How does a small protein grip a surface where aromatic and aliphatic side chains lie among arginines and carboxylates? It has to cover the greasy groups while leaving each charge either a partner or access to water. That is the problem posed by a patch of helices, loops and strands on the gliding motility regulatory protein of Variovorax, and the binder here is a nanobody.

Target sequence: MTNEPPSSAQQQRKLRVLLVEDDADTLATTLGLLEAMGHWATGVRSAEAAIARFFEGAFDIVMVDIGLPALSGRDFAERLLRDHRVPIVFVTGQAEPAEAMPGTEWLRKPYAVEQLAEVLERSTAQ

Starting nanobody: ELQLVESGGGLVQAGGSLTVSCAASGFTLSDGPSGWSRQAPGKERELVAYIDLLGDPIYEDTVKGRFTISRDNAKNTLYLQMNSLKPEDTAMYYCARSDYDPYIKSYWGQGTQVTVSG

Co-folded model of the target and the binder:
């Protein structure tokens, strides 16, 4: 606390996060965490719903569970990154895939708050 | 031909109001998210507001409470009503619409200038 820098508040610029997570409890918990960190976050429970919510420039970063069963987080990322430059963080309990997509980062479950904060900062750094 | 044509920009005094509109032809606005972004001189384009595919309006924080986005589906026209305007709202305002098949792609208009003096 004593060395909690004002710069962490200055470095924690407010991000607009699109969160894609099919488990309702995990979605609610993660949204709450993002909001406690000072971010604006909105969540959807499928890649199809993420497509319906997305608008260019509306989000600074997308967090998506890669293990979604129907239209996967990877499929959503491919559709998006063809024509957009938004950072994407795949959230997964598995090892990094053999073929990495440019412009994406990985966050392995379970993760600490500090790991989430670091990946958000790293992914949205100019 | 797919077109988005913005209109209604102009000069307005700080504290004033202005409504800009965007007429679409060649596609249906309600078939994808549609909205407004703006670009001030020397700055990057930034979101203002949009309506997602479910019809929910979403606003950037600095305009929330002052701006209202709406869409008239019968006229295929998007509106942005801007109240309590500030000099910081001075920008070129662009209309945009997302297409989702097979890839997420945005279509942009040419923009309408809004200048807030004082």
């Amino acid at each position: 606390m004593t060395n909690e820098p004002p710069s962490s508040a200055q470095q924690q610029r407010k991000l607009r996060v699109l969160l894609v997570e099919d488990d309702a409890d995990t979605l609610a918990t993660t949204l709450g965490l993002l909001e406690a960190m000072g971010h604006w976050a909105t969540g959807v429970r499928s890649a199809e719903a993420a497509i319906a919510r997305f608008f260019e420039g509306a989000f600074d970063i997308v967090m998506v569970d890669i293990g979604l069963p129907a239209l996967s987080g990877r499929d959503f990322a491919e559709r998006l990154l063809r024509d957009h430059r938004v950072p994407i963080v795949f959230v997964t309990g598995q090892a990094e895939p053999a073929e990495a997509m440019p412009g994406t980062e990985w966050l392995r479950k379970p993760y600490a708050v500090e790991q989430l904060a670091e990946v958000l900062e790293r992914s949205t750094a100019q | 031909e797919l077109q988005l044509v913005e209109s209604g920009g102009g000069l307005v005094q700080a504290g004033g109001s202005l409504t800009v509109s965007c007429a679409a032809s060649g596609f249906t606005l309600s078939d994808g998210p549609s909205g407004w972004s703006r670009q001030a001189p020397g700055k990057e384009r930034e979101l203002v507001a949009y309506i997602d595919l479910l019809g929910d309006p979403i606003y950037e924080d600095t305009v929330k409470g002052r701006f209202t986005i709406s869409r008239d589906n019968a006229k295929n026209t998007l509106y942005l009503q801007m109240n309590s305007l500030k000099p910081e709202d001075t920008a070129m305002y662009y209309c945009a619409r997302s297409d989702y098949d097979p890839y997420i792609k945005s279509y942009w208009g040419q923009g309408t200038q809004v200048t807030v003096s004082g």

All structures and verdicts on binding below come from computed models of the interface, and none has been checked by experiment. Residues are numbered sequentially along each chain, not by an antibody scheme. Each variant is made from, and compared with, the reference: the best design so far, initially the starting nanobody.

What happens when D52L replaces an aspartate in CDR2 with leucine?

Result: The change is predicted to impair binding severely. Binder D52 lies against target R53 and forms a salt bridge with it, whereas the leucine variant cannot be placed reliably on the target. Leucine offers the arginine no polar partner, which may contribute, but without a dependable structure the cause is uncertain.

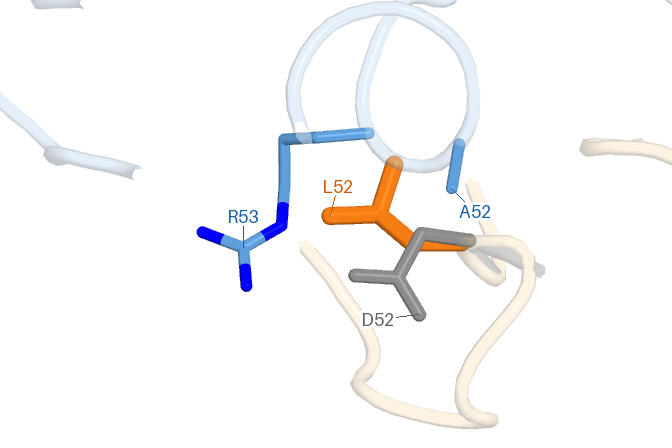
D52L is laid onto the reference pose near target A52 and R53, with the old side chain gray, the new one orange and target residues blue. Throughout, dashed lines are the polar contacts of just the one model drawn; the text counts only contacts that most of the models share.

How does K105Y, in CDR3, fare?

Result: This variant is predicted to bind far more weakly. Binder K105 only grazes target D83 and H84, yet with tyrosine no convincing complex emerges. Such light contacts do not explain so large an effect.

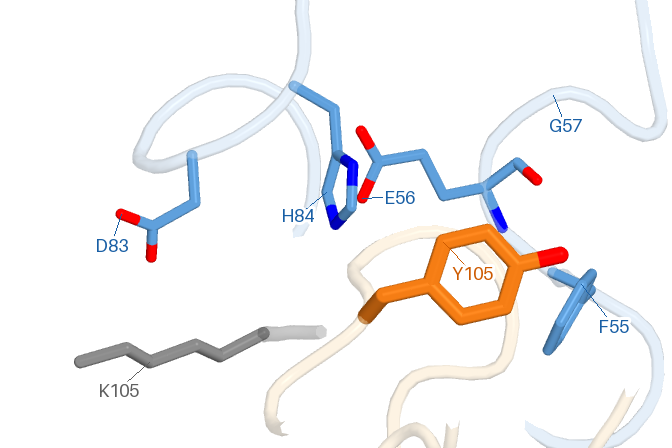
K105Y is overlaid on the reference pose beside target E56, D83 and H84.

What do the extra methyl groups of A96V do at the base of CDR3?

Result: They are predicted to destabilize the complex. Valine touches target F55, as alanine does, but other contacts shift. Binder L47 reaches target G57 and binder E60 pairs with target R16, while binder I58 leaves target W40 and binder S106 loses its packing and hydrogen bond with target E56. The added bulk may alter how the nanobody sits.

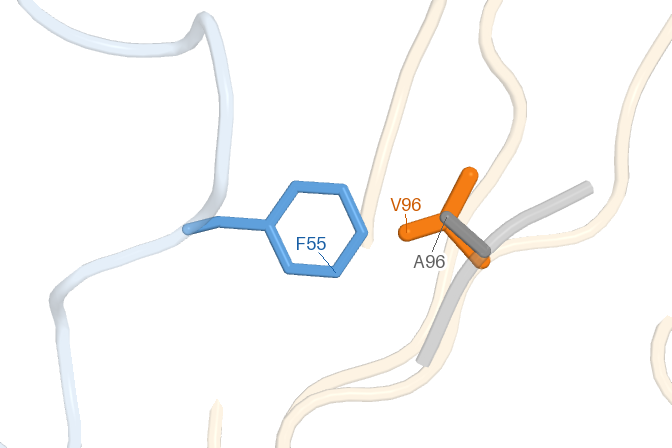
A96V is shown with target F55.

What follows when D52W puts an indole ring in CDR2?

Result: The change is predicted to be tolerated, with no clear gain, so the reference stands. Tryptophan lies against target R53 without the salt bridge. Binder Y50 gains a hydrogen bond to that arginine, binder S98 gains one to the backbone of target F54, and binder P33 meets target A52. In exchange, binder L53 lets go of target A52, and binder Y100 loses its bond to the backbone of target I51. The salt bridge thus appears dispensable when other contacts compensate.

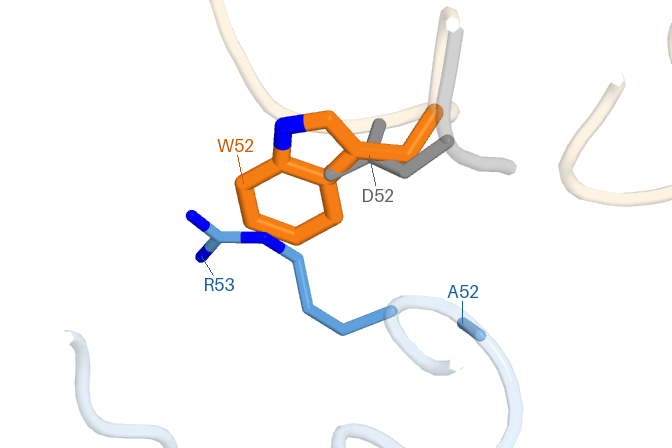
D52W is shown with target A52 and R53.

What is the effect of Y50D, which trades a CDR2 ring for a carboxylate?

Result: It is predicted to be highly damaging. Binder Y50 rests on target F55 and A58 and hydrogen-bonds to the backbone of target R53, while the variant has no trustworthy bound structure. Aspartate is probably too short and too polar to fill both roles.

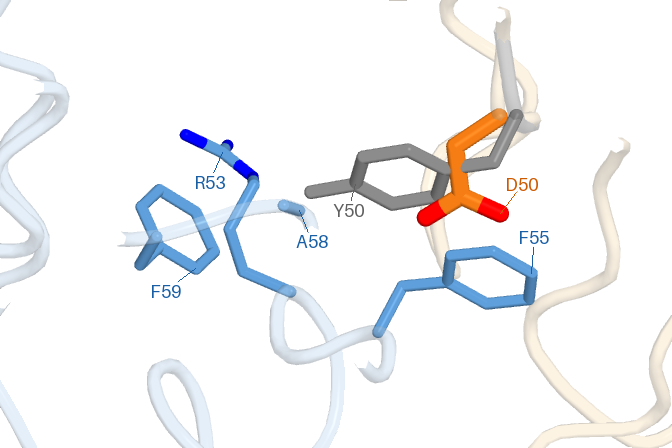
Y50D is superimposed on the reference pose among target R53, F55, A58 and F59.

How does the complex respond to S106Y, near the end of CDR3?

Result: The variant is predicted to bind more weakly. Binder S106 sits against target E56 and hydrogen-bonds to its side chain. Tyrosine bonds to that residue's backbone instead and spreads across target F55, E56 and H84, while binder A96 loses touch with target F55. The wider coverage apparently does not make up for disturbing the fit of two small residues.

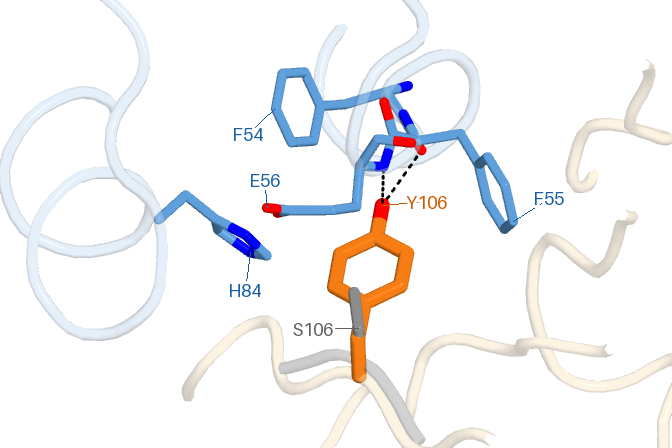
S106Y is shown with target F54, F55, E56 and H84.

What does Y50R do by placing a long, positive side chain in CDR2?

Result: It is predicted to impair binding greatly, and the model settles on no reliable arrangement. Arginine has reach and can donate hydrogen bonds, but it may be a poor substitute for tyrosine against target F55 and A58. It would also bring positive charge near target R53.

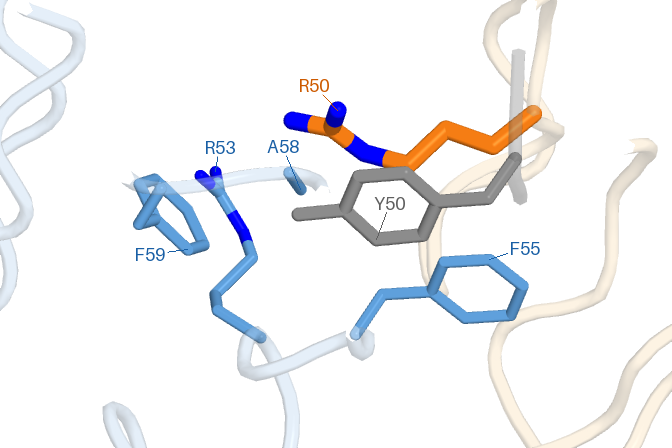
Y50R is shown with target R53, F55, A58 and F59.

What comes of I58H, which exchanges an aliphatic CDR2 side chain for an imidazole?

Result: The change is predicted to improve binding, and this variant becomes the reference. Isoleucine leans on target W40, whereas histidine lies against target R53. Binder L47 now meets target G57 and binder K105 meets target D83. A salt bridge from binder E60 to target R16 appears as the one from binder D61 to target K14 disappears. A flat, polar ring can be a good neighbor for arginine, though the gain may come from these wider shifts.

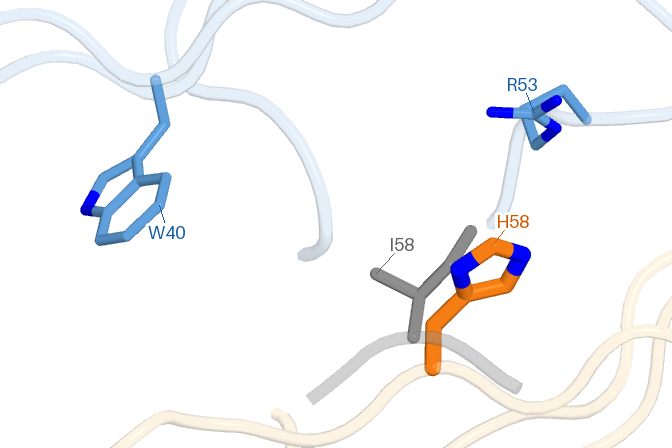
I58H is shown with target W40 and R53.

With H58 in place, what does the charge reversal D52K do?

Result: It is predicted to destabilize the complex severely. In this reference binder D52 still touches target R53, though without a salt bridge, and the lysine variant finds no dependable position on the target. Repulsion between lysine and arginine is a plausible contributor.

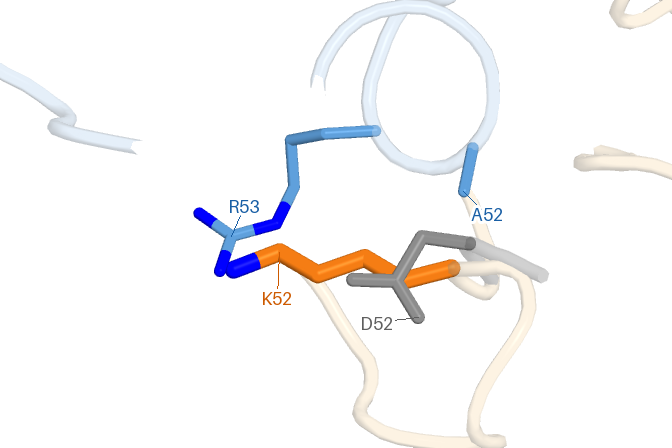
D52K is laid onto the reference pose beside target A52 and R53.

How does I104Y, an aromatic in place of a branched CDR3 side chain, compare?

Result: Weaker binding is predicted. Binder I104 nestles among target F54, F76, R79, L80 and H84, and its backbone hydrogen-bonds to target H84 and to the backbone of target R79. Tyrosine keeps only the packing against F54, L80 and H84. Elsewhere binder H58 leaves target R53, which pairs with binder D56. The longer, flatter side chain probably fits this hollow less well and holds the backbone away from its partners.

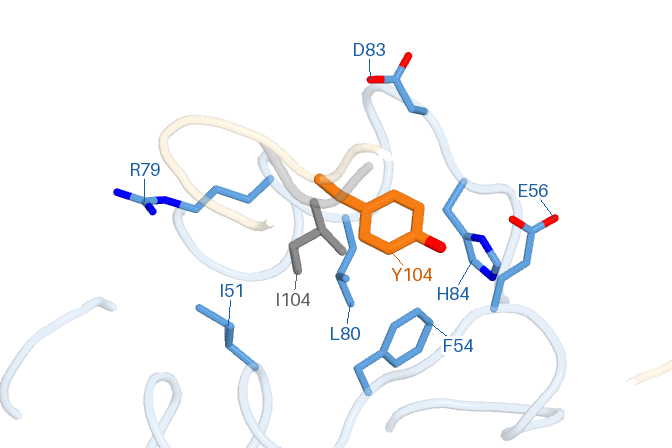
I104Y is shown with target residues including F54, R79, L80 and H84.

What happens when L53V shortens a CDR2 side chain by one carbon?

Result: Small as it is, the change is predicted to be very damaging. Valine still touches target A52 but lacks the backbone-to-backbone hydrogen bond that leucine makes there. Binder Y50 and H58 lose their holds on target R53, and binder Y103 leaves target R79, although binder P33 gains contact with target A52, R53 and F55. Valine branches close to the backbone, which may shift the loop out of hydrogen-bonding alignment.

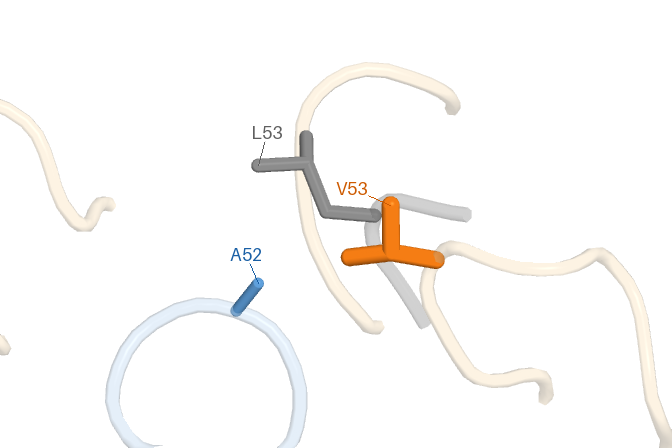
L53V is shown with target A52.

What does a phenol ring do in CDR2, in D52Y?

Result: The variant is predicted to bind far more weakly. Tyrosine keeps aspartate's contact with target R53, binder P33 reaches target A52 and F55, and binder S98 bonds to the backbone of target F54. However, binder L53 releases target A52 entirely, and binder Y50 loses its bond to the backbone of target R53. The tolerated D52W keeps that Y50 bond, which may account for the difference, although the two variants come from different references.

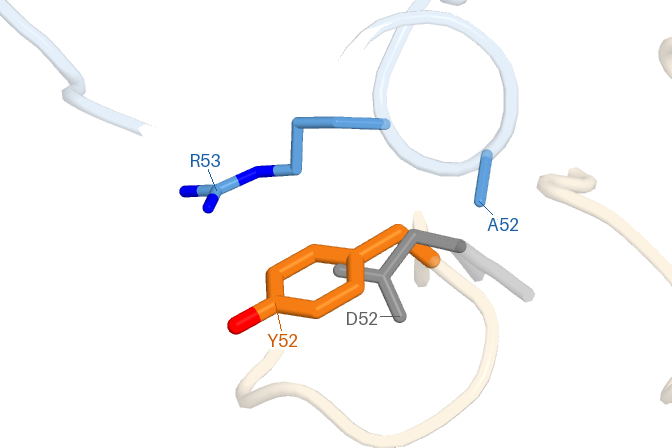
D52Y is shown with target A52 and R53.

What follows when P102G swaps a rigid CDR3 residue for a flexible one?

Result: The change is predicted to stabilize the complex, and it joins I58H in the reference. Both proline and glycine merely brush target R79. Binder D61 gains contact with target W40, but binder I104 leaves target F76, and binder K105 leaves target D83 and approaches the like charge of target R82. These contacts do not explain the gain; perhaps glycine lets the loop adopt a less strained shape.

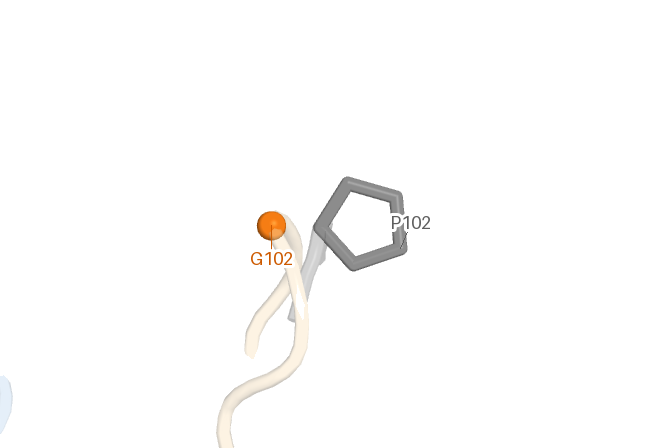
P102G is shown in close-up, with no target residue near enough to be drawn.

With G102 present, what is the effect of the reversion H58I?

Result: Predicted binding is essentially unchanged, so the reference keeps histidine. Binder H58 here hydrogen-bonds to target R53, while isoleucine returns to target W40. Binder D61 trades its contact with target W40 for a salt bridge to target K14, and binder S98 bonds to the backbone of target F54. Position 58 seems to have two workable arrangements, whose relative merit depends on the rest of the binder.

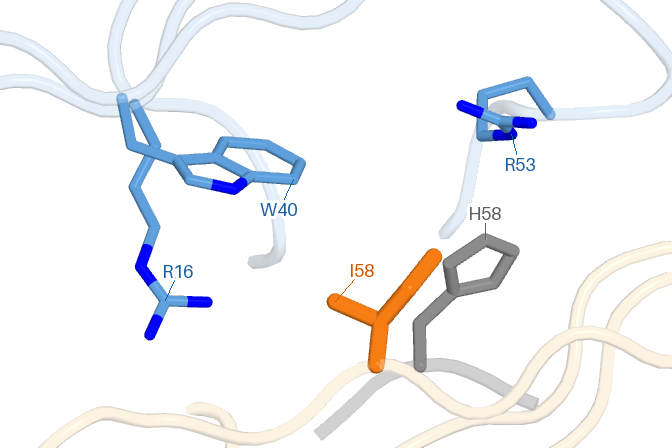
H58I is shown with target R16, W40 and R53.

How does Y50W, one aromatic for another, turn out?

Result: A large loss of binding strength is predicted. Tryptophan still covers target F55 and A58 but lacks tyrosine's hydrogen bond to the backbone of target R53. Binder L53 also loses its backbone bond to target A52, and binder Y100 leaves target R79 and touches target A52. Together with Y50D and Y50R, this suggests that the position needs both tyrosine's ring and its precisely placed hydroxyl.

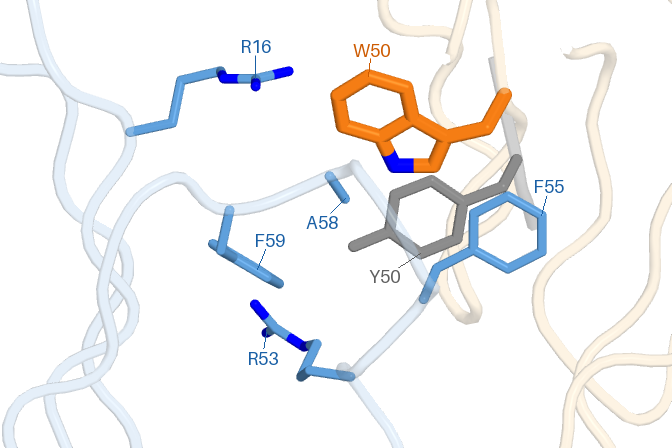
Y50W is shown with target residues including R53, F55 and A58.

What does Y103D do by putting a carboxylate in CDR3?

Result: It is predicted to impair binding sharply. Binder Y103 lies along target R79 and R82, and aspartate replaces that packing with a salt bridge to R82. Binder Y100 loses its hold on target R79, and binder I104 gains target F76 but loses target F54. These arginines seem to serve as a surface for a ring to rest on, which a charge pair does not replace.

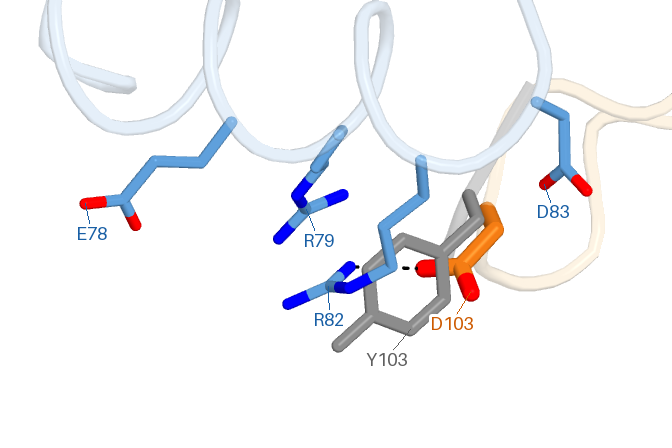
Y103D is shown with target E78, R79, R82 and D83.

What happens when Y100V replaces a CDR3 ring with a small, branched side chain?

Result: The variant is predicted to bind more tightly and becomes the reference. Binder Y100 touches target I51 and R79 and hydrogen-bonds to the latter, while valine keeps only the contact with I51. Its neighbors gain, however: binder Y103 reaches target E78, binder I104 settles against target F76 and R79, and binder K105 is no longer close to the positive charge of target R82. The smaller side chain may give the rest of the loop room to sit against the helix.

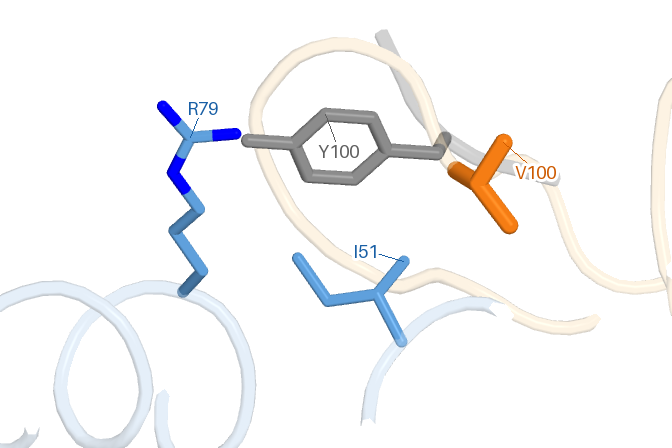
Y100V is shown with target I51 and R79.

The best design overall carries I58H/P102G/Y100V. It is predicted to bind far more tightly than the starting nanobody, and its interface is modelled with confidence.

Final nanobody: ELQLVESGGGLVQAGGSLTVSCAASGFTLSDGPSGWSRQAPGKERELVAYIDLLGDPHYEDTVKGRFTISRDNAKNTLYLQMNSLKPEDTAMYYCARSDVDGYIKSYWGQGTQVTVSG

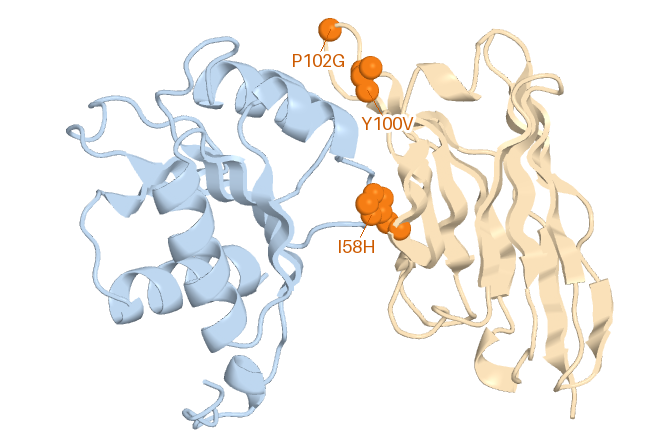
The whole final complex is shown with the target pale blue, the binder pale orange and the side chains that differ from the start as orange spheres.

Against this target, the predictions favor close nonpolar packing supported by hydrogen bonds to the backbone. In CDR2, that means tyrosine at binder position 50, covering target F55 and A58 and bonding to the backbone of target R53, and leucine at 53, paired with the backbone of target A52. Position 52 takes aspartate, with tryptophan the only tolerated alternative tried, and histidine at 58 does at least as well as isoleucine.

In CDR3, they favor isoleucine at 104 in the hollow around target F54, F76 and L80, tyrosine at 103 along target R79 and R82, and lysine over tyrosine at 105. Around these, smaller residues do better: alanine at 96, valine at 100, glycine at 102 and serine at 106. The framework completes the modelled interface, with binder L47 on target F55 and A58, binder R45 and W108 engaging target E56, and binder E60 paired with target R16.

The predictions argue against extra bulk at binder positions 96, 104 and 106, against leucine, lysine or tyrosine at 52, and against giving up a well-packed ring at 103 for a salt bridge. Even conservative changes at 50 and 53 are predicted to be damaging, probably because they break hydrogen bonds to the target's backbone.